Mutating a nanobody against an ACB domain-containing protein

Target sequence: MSLEQRFEDAAERVKTLTKRPTDLELLELYALFKQATVGDVNTGRPGMFDLKGKAKWDMWNNKKGTSKEEAMEAYIKLVDKLLEMYKDEEEEEE

Starting nanobody (the binder), numbered sequentially along the chain: QVQLQESGGGLEQPGGSLRLSCATSGVSSDFFEIGWYRQAPGKQRELVATFLIIDFKFYADFVEGRFTISRDNAKNTVYLQMNGLRPEDTAVYYCHAELWKRSRSSSADYWGQGTQVTVSS

Nothing was measured in the lab: all structures and outcomes here are computed predictions.

The first variant carried W100Y in the binder's CDR3, where tryptophan lay against the target's F7, E8, A11 and F33. Predicted binding was improved, and this became the baseline. Tyrosine traded A11 for T37 and hydrogen-bonded to E8, while the binder's R102 gained a salt bridge to E8. An aromatic ring with a polar tip probably suited this partly greasy, partly acidic patch.

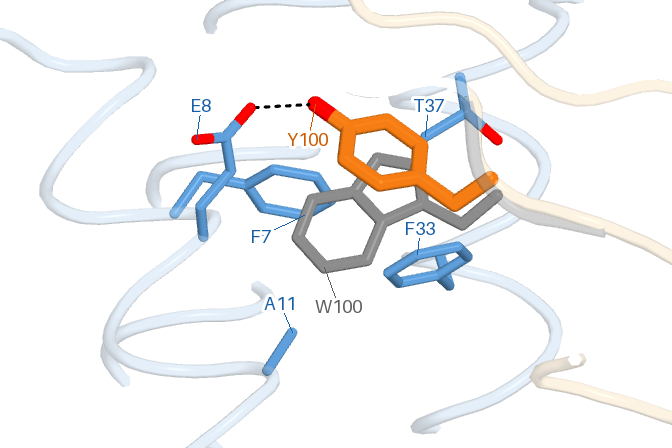
W100Y near the target's F7, E8, A11, F33 and T37, with the old side chain gray, the new one orange and target residues blue. These views use one predicted model apiece and draw its polar contacts as dashes; the discussion ignores those that don't recur across predictions.

F32L changed a CDR1 phenylalanine that rested on the target's Y30, F33 and K34. The variant was predicted to bind worse and was set aside. Leucine reached only F33, and the binder's E98 lost its salt bridge to the target's K56. In this setting, the smaller side chain apparently covered too little of the helix.

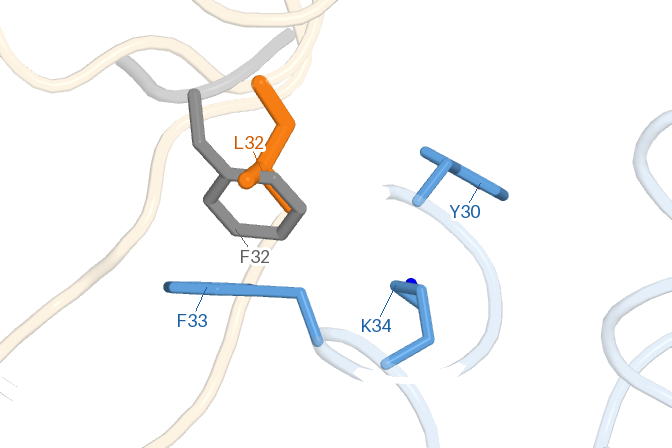
F32L beside the target's Y30, F33 and K34.

S107V replaced a CDR3 serine that hydrogen-bonded to the target's T37, both backbone to backbone and through a side chain. The modelled interaction got weaker. Valine met the target's F33 and V38 but made neither bond, and the binder's E98 and Y100 lost some packing. Hydrophobic contact seemed a poor substitute for the polar pairing.

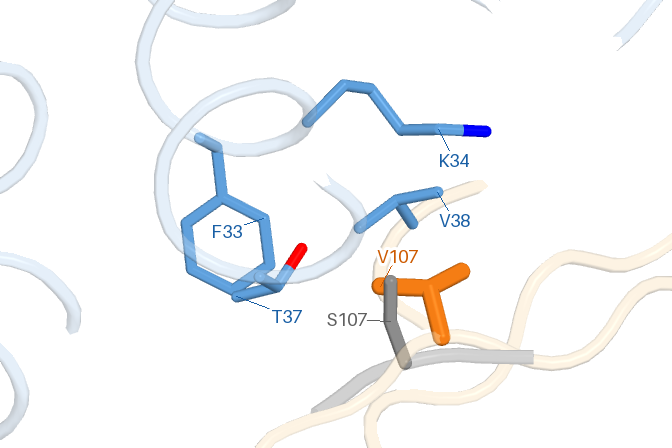
S107V with the target's F33, K34, T37 and V38.

The next variant combined E33R in CDR1 with I54Y and F58I in CDR2. In the baseline, E33 formed a salt bridge with the target's K56, I54 leaned on its K15, and F58 covered its D23, L27 and K52. Predicted binding was greatly reduced. The binder could not be placed reliably, so there were no new contacts to interpret. Arginine facing K56 could have been repulsive, but the mutations could not be judged separately.

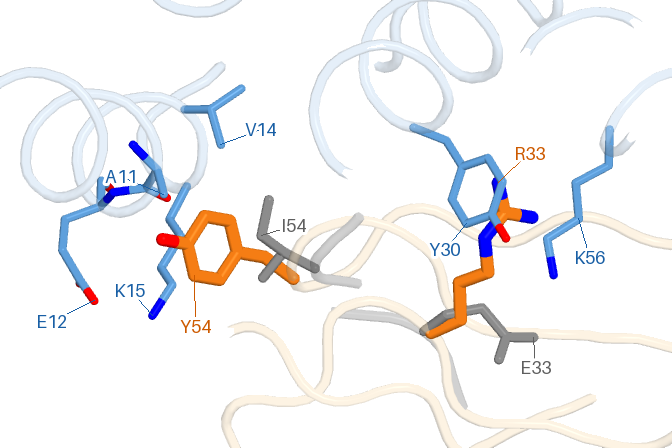
I54Y and E33R laid onto the earlier design's pose, with the target's A11, E12, V14, K15, Y30 and K56.

E98P altered a CDR3 glutamate that lay against the target's Y30 and K34, hydrogen-bonded to Y30 and formed salt bridges with K34 and K56. This variant was predicted to bind far worse. Proline only grazed K34, and the binder's F32 lost Y30 and K34. Removing the acid between the lysines was the likely cause, though proline may also have distorted the backbone.

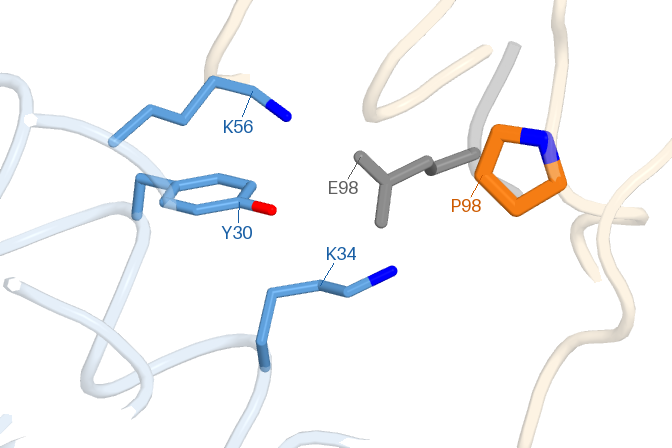
E98P with the target's Y30, K34 and K56.

F32Y added a hydroxyl to the binder's ring that contacted the target's Y30, F33 and K34. Predicted binding was reduced. Tyrosine kept only F33, and the binder's E98 lost its packing with Y30 and its bridge to K56. The longer, more polar ring may have sat differently and unsettled its neighbours.

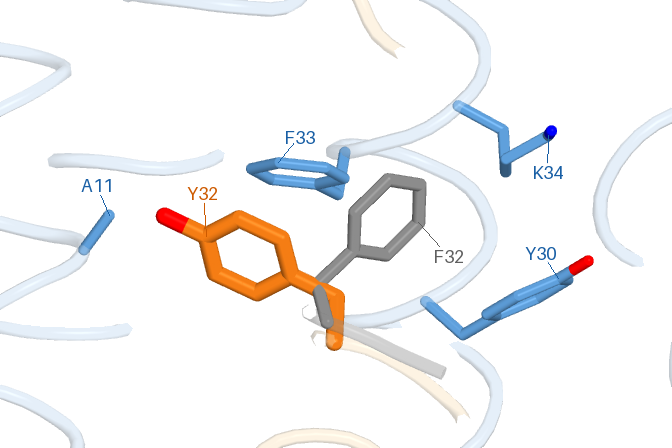
F32Y among the target's A11, Y30, F33 and K34.

I53M changed a CDR2 isoleucine nestled against the target's L26, L29 and Y30. Predicted binding was essentially unchanged, and the baseline kept isoleucine. Methionine retained L29 and Y30, gave up L26 and reached the target's F33 and Y75. This hydrophobic site seemed to accept either shape.

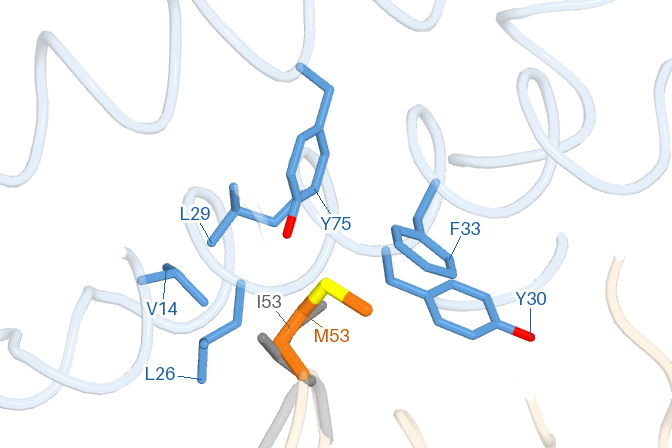
I53M with the target's V14, L26, L29, Y30, F33 and Y75.

L52F enlarged the adjacent CDR2 leucine, which touched the target's L26 and Y30. The modelled interaction got much weaker. Phenylalanine touched the same residues, but the binder's E98 lost its hydrogen bond to Y30, I53 lost Y30, and F32 lost K34. The rigid ring probably crowded the area around the target's Y30.

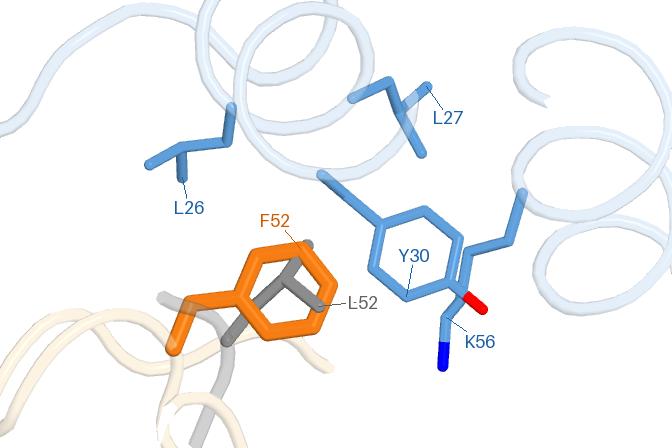
L52F with the target's L26, L27, Y30 and K56.

F32M put a flexible chain in place of the binder's ring against the target's Y30, F33 and K34. It was predicted to bind worse. Like leucine and tyrosine, methionine held only F33, suggesting that, with the surrounding residues as they stood, phenylalanine best spanned this surface.

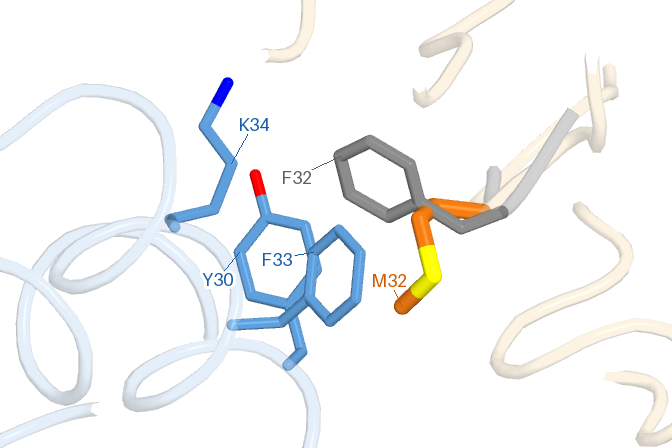
F32M beside the target's Y30, F33 and K34.

I54G removed the CDR2 side chain that leaned on the target's K15. The variant was predicted to bind better and became the baseline, now carrying W100Y and I54G. Glycine hardly reached K15, and the binder's L52 lost the target's L26, so the contacts did not explain the gain. Glycine may have let the CDR2 turn adopt a more comfortable shape.

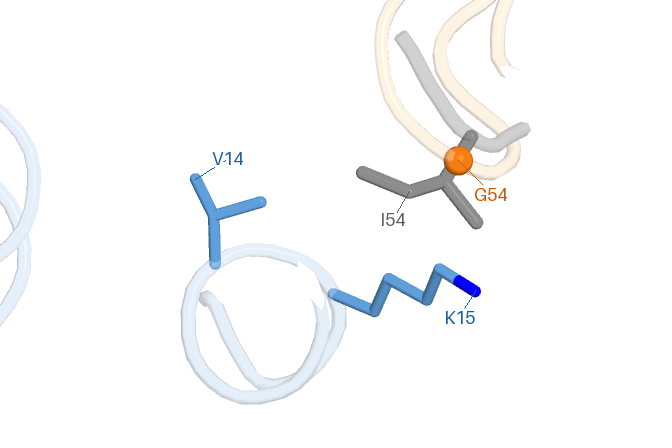
I54G near the target's V14 and K15.

S107V was tried again on this baseline, where the binder's serine still hydrogen-bonded to the target's T37. Predicted binding was again reduced. Valine touched only the target's F33, the bonds to T37 disappeared, and the binder's E98 and Y100 lost the same packing as before. The repeat supported a role for serine in holding CDR3 in place.

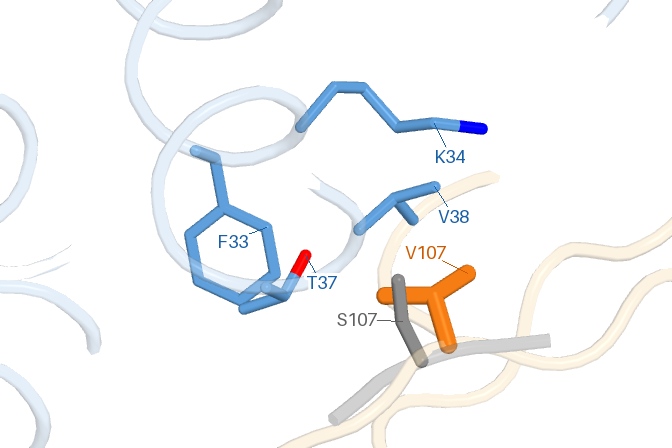
S107V alongside the target's F33, K34, T37 and V38.

F32Y, G54M and Y100F were then made together. The binder's F32 had contacted the target's Y30, F33 and K34, G54 had skimmed K15, and Y100 had lain against F7, E8, F33 and T37 with a hydrogen bond to E8. The modelled interaction got far weaker. Y32 kept only F33, M54 met K15, and F100 added A11 but lost the bond to E8. The binder's E98 also let go of Y30 and K56. F32Y had been unfavourable alone and probably contributed, but each mutation's share was unknown.

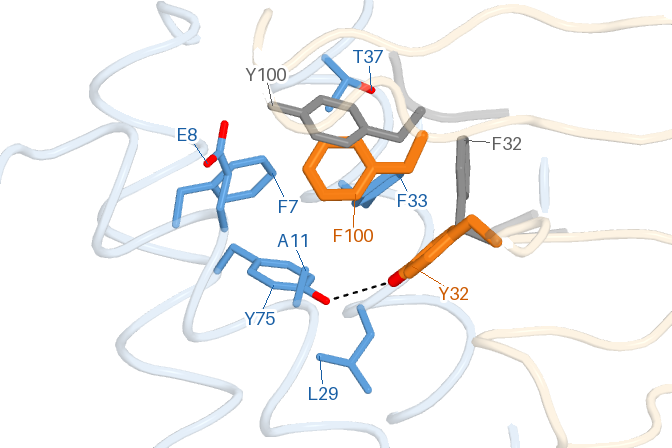
Y100F and F32Y with the target's F7, E8, A11, L29, F33, T37 and Y75.

S107R placed a long, charged side chain where the binder's serine bonded to the target's T37. The variant was predicted to bind worse. Arginine found no lasting partner, and the binder's E98 lost its hold on the target's Y30. As with valine, losing the close pairing with T37 was the likely cost.

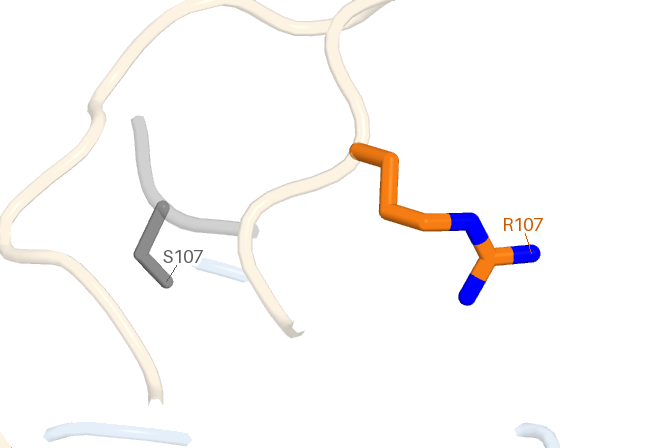
S107R with the old binder laid onto the new pose and no target residue close enough to be drawn.

L52V shortened the CDR2 leucine, which by then touched only the target's Y30. Predicted binding fell sharply. Valine contacted the target's L26 instead, and the binder's E98 lost Y30 and its bridge to K56. Since both a larger ring and a shorter branched chain disturbed E98, position 52 seemed to need a close fit beside Y30.

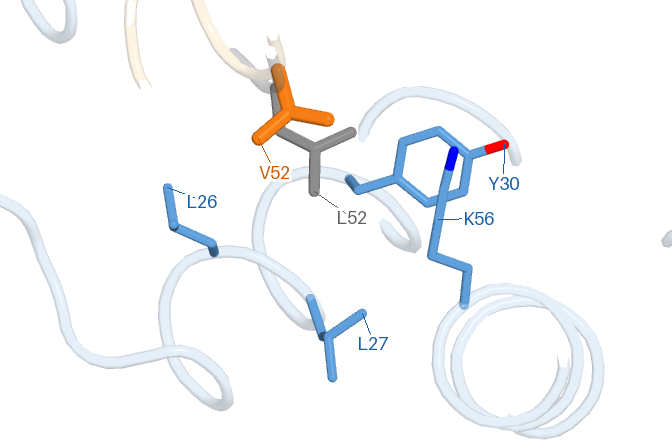
L52V with the target's L26, L27, Y30 and K56.

K57Q changed a CDR2 lysine whose backbone hydrogen-bonded to the target's R20. The modelled interaction got weaker. Glutamine kept that bond, so the local contacts offered no explanation. The binder's I53 moved from the target's V14 and L29 toward F33, and its F32 lost Y30, hinting at an indirect shift of the loops.

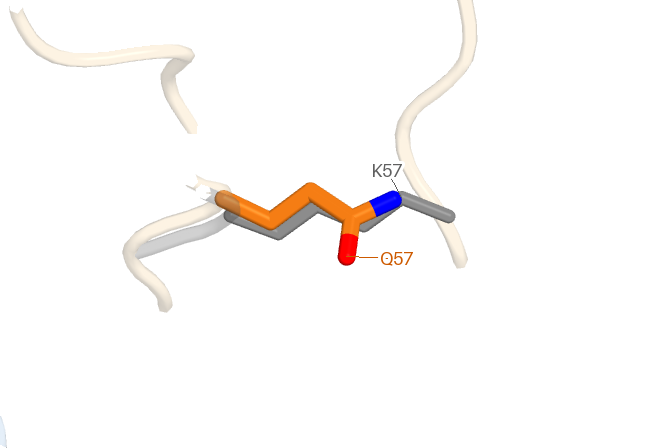
K57Q, with no target residue near enough to be drawn.

The next variant combined F32L, L52M and Y59Q. The binder's F32 had rested on the target's Y30, F33 and K34, L52 had touched Y30, and the backbone of Y59 in CDR2 had hydrogen-bonded to K52. Predicted binding was improved, and all three mutations entered the baseline. L32 now kept Y30, F33 and K34, while M52 spanned Y30 and K56. The binder's L47 gained K52 and its F58 gained K56, although Q59 only brushed K52 and D61 lost a salt bridge to it. F32L had been unfavourable alone, so its fit evidently depended on its surroundings. Flexible M52 may have complemented it, but no mutation could be credited individually.

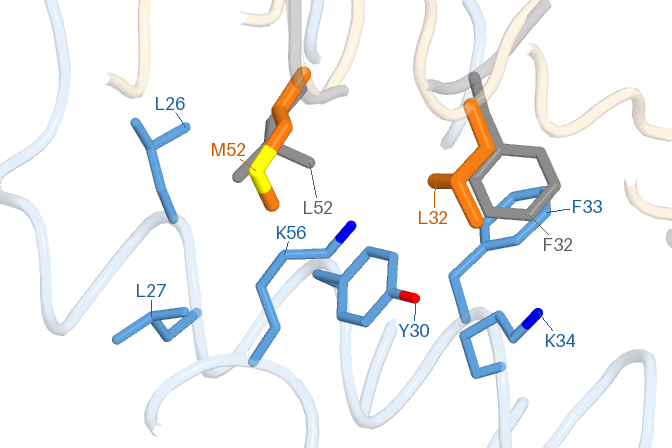
F32L and L52M with the target's L26, L27, Y30, F33, K34 and K56.

G54Q and F58N in CDR2 were paired with S105K in CDR3. G54 had skimmed the target's K15, F58 had covered its D23, L27, K52 and K56, and S105 had been at the fringe of its E4, E8 and T37. The variant was predicted to bind worse. Q54 met K15, and N58 made only glancing contacts. K105 touched E4 and formed a salt bridge with E8, while the binder's R102 lost its own bridge to E8. Losing the broad ring at 58 was a plausible but unisolated cause, and the new bridge may merely have displaced an old one.

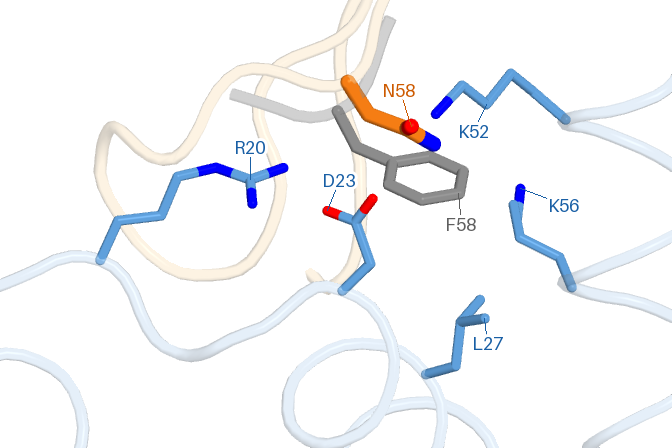
F58N with the target's R20, D23, L27, K52 and K56.

D30Y replaced a CDR1 aspartate that formed a salt bridge with the target's K15 but also sat near its like-charged E12. Predicted binding stayed about the same, and aspartate was retained. The new tyrosine lay against the target's A11, K15 and F33. Added packing and relief from repulsion may have balanced the lost bridge.

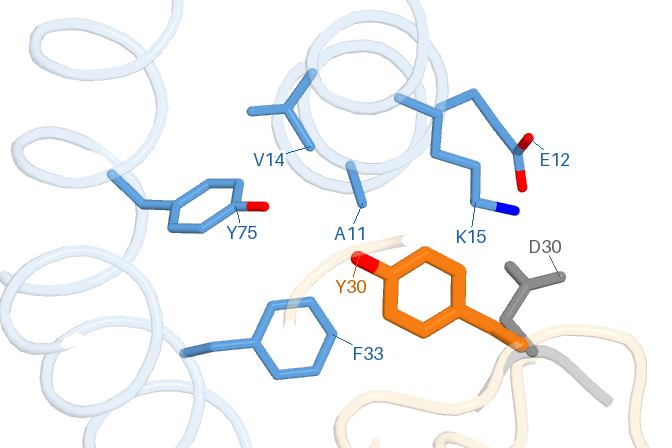
D30Y with the target's A11, E12, V14, K15, F33 and Y75.

D109E lengthened a CDR3 acid that formed a salt bridge with the target's K34. The modelled interaction was about as strong as before, and the baseline stood. Glutamate kept the bridge, suggesting that the flexible lysine could accommodate either length.

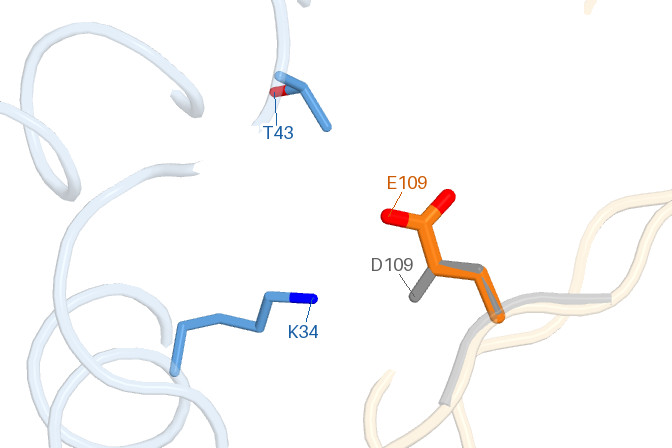
D109E with the target's K34 and T43.

The best design overall carried F32L, L52M, I54G, Y59Q and W100Y. It was predicted to bind far better than the starting nanobody, with a confidently modelled interface.

Final sequence: QVQLQESGGGLEQPGGSLRLSCATSGVSSDFLEIGWYRQAPGKQRELVATFMIGDFKFQADFVEGRFTISRDNAKNTVYLQMNGLRPEDTAVYYCHAELYKRSRSSSADYWGQGTQVTVSS

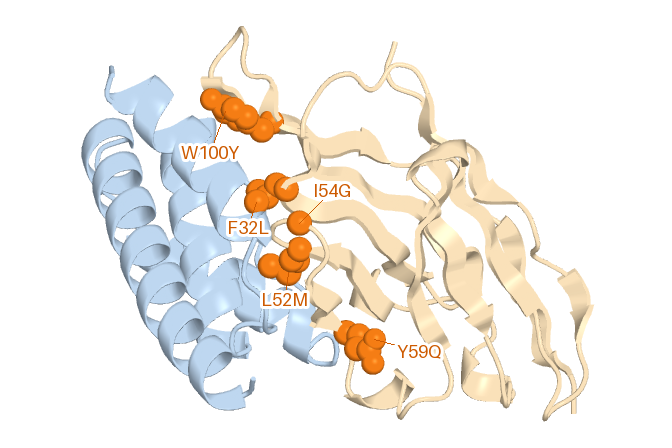
The whole final complex, with the target pale blue, the binder pale orange and the side chains that differ from the start as orange spheres.

For this target, the predictions favor a binder that fits closely around the target's Y30 and F33 and offers acids to its K34 and K56. The binder's E98 sat at the centre, bonding to Y30 and both lysines, and many variants with weaker predicted binding disturbed it. The binder's E33 also paired with K56, and either aspartate or glutamate at 109 served K34. Binder positions 32 and 52 called for well-matched hydrophobic side chains: phenylalanine with leucine or, in the best design and alongside Q59, leucine with methionine.

Around this core, the predictions favor tyrosine at binder position 100 for the target's F7, E8 and F33, serine at 107 for T37, isoleucine or methionine at 53 near L29, glycine at 54 and lysine at 57. The binder's F58, over L27 and K52, and R102, bridging E8 and E12, also looked worth keeping, though neither was mutated alone. So did the unmutated F56, against the target's R20, P21 and L26, and framework residues Y37, Q44, E46 and L47, which met K56 and the loop holding G47 and D50. Position 30 tolerated either an acid or an aromatic ring.

The predictions argue against proline at binder position 98, phenylalanine or valine at 52, valine or arginine at 107, glutamine at 57, and leucine, methionine or tyrosine as lone changes at 32. Added bulk or a new salt bridge did not by itself ensure better predicted binding, particularly when existing contacts were lost.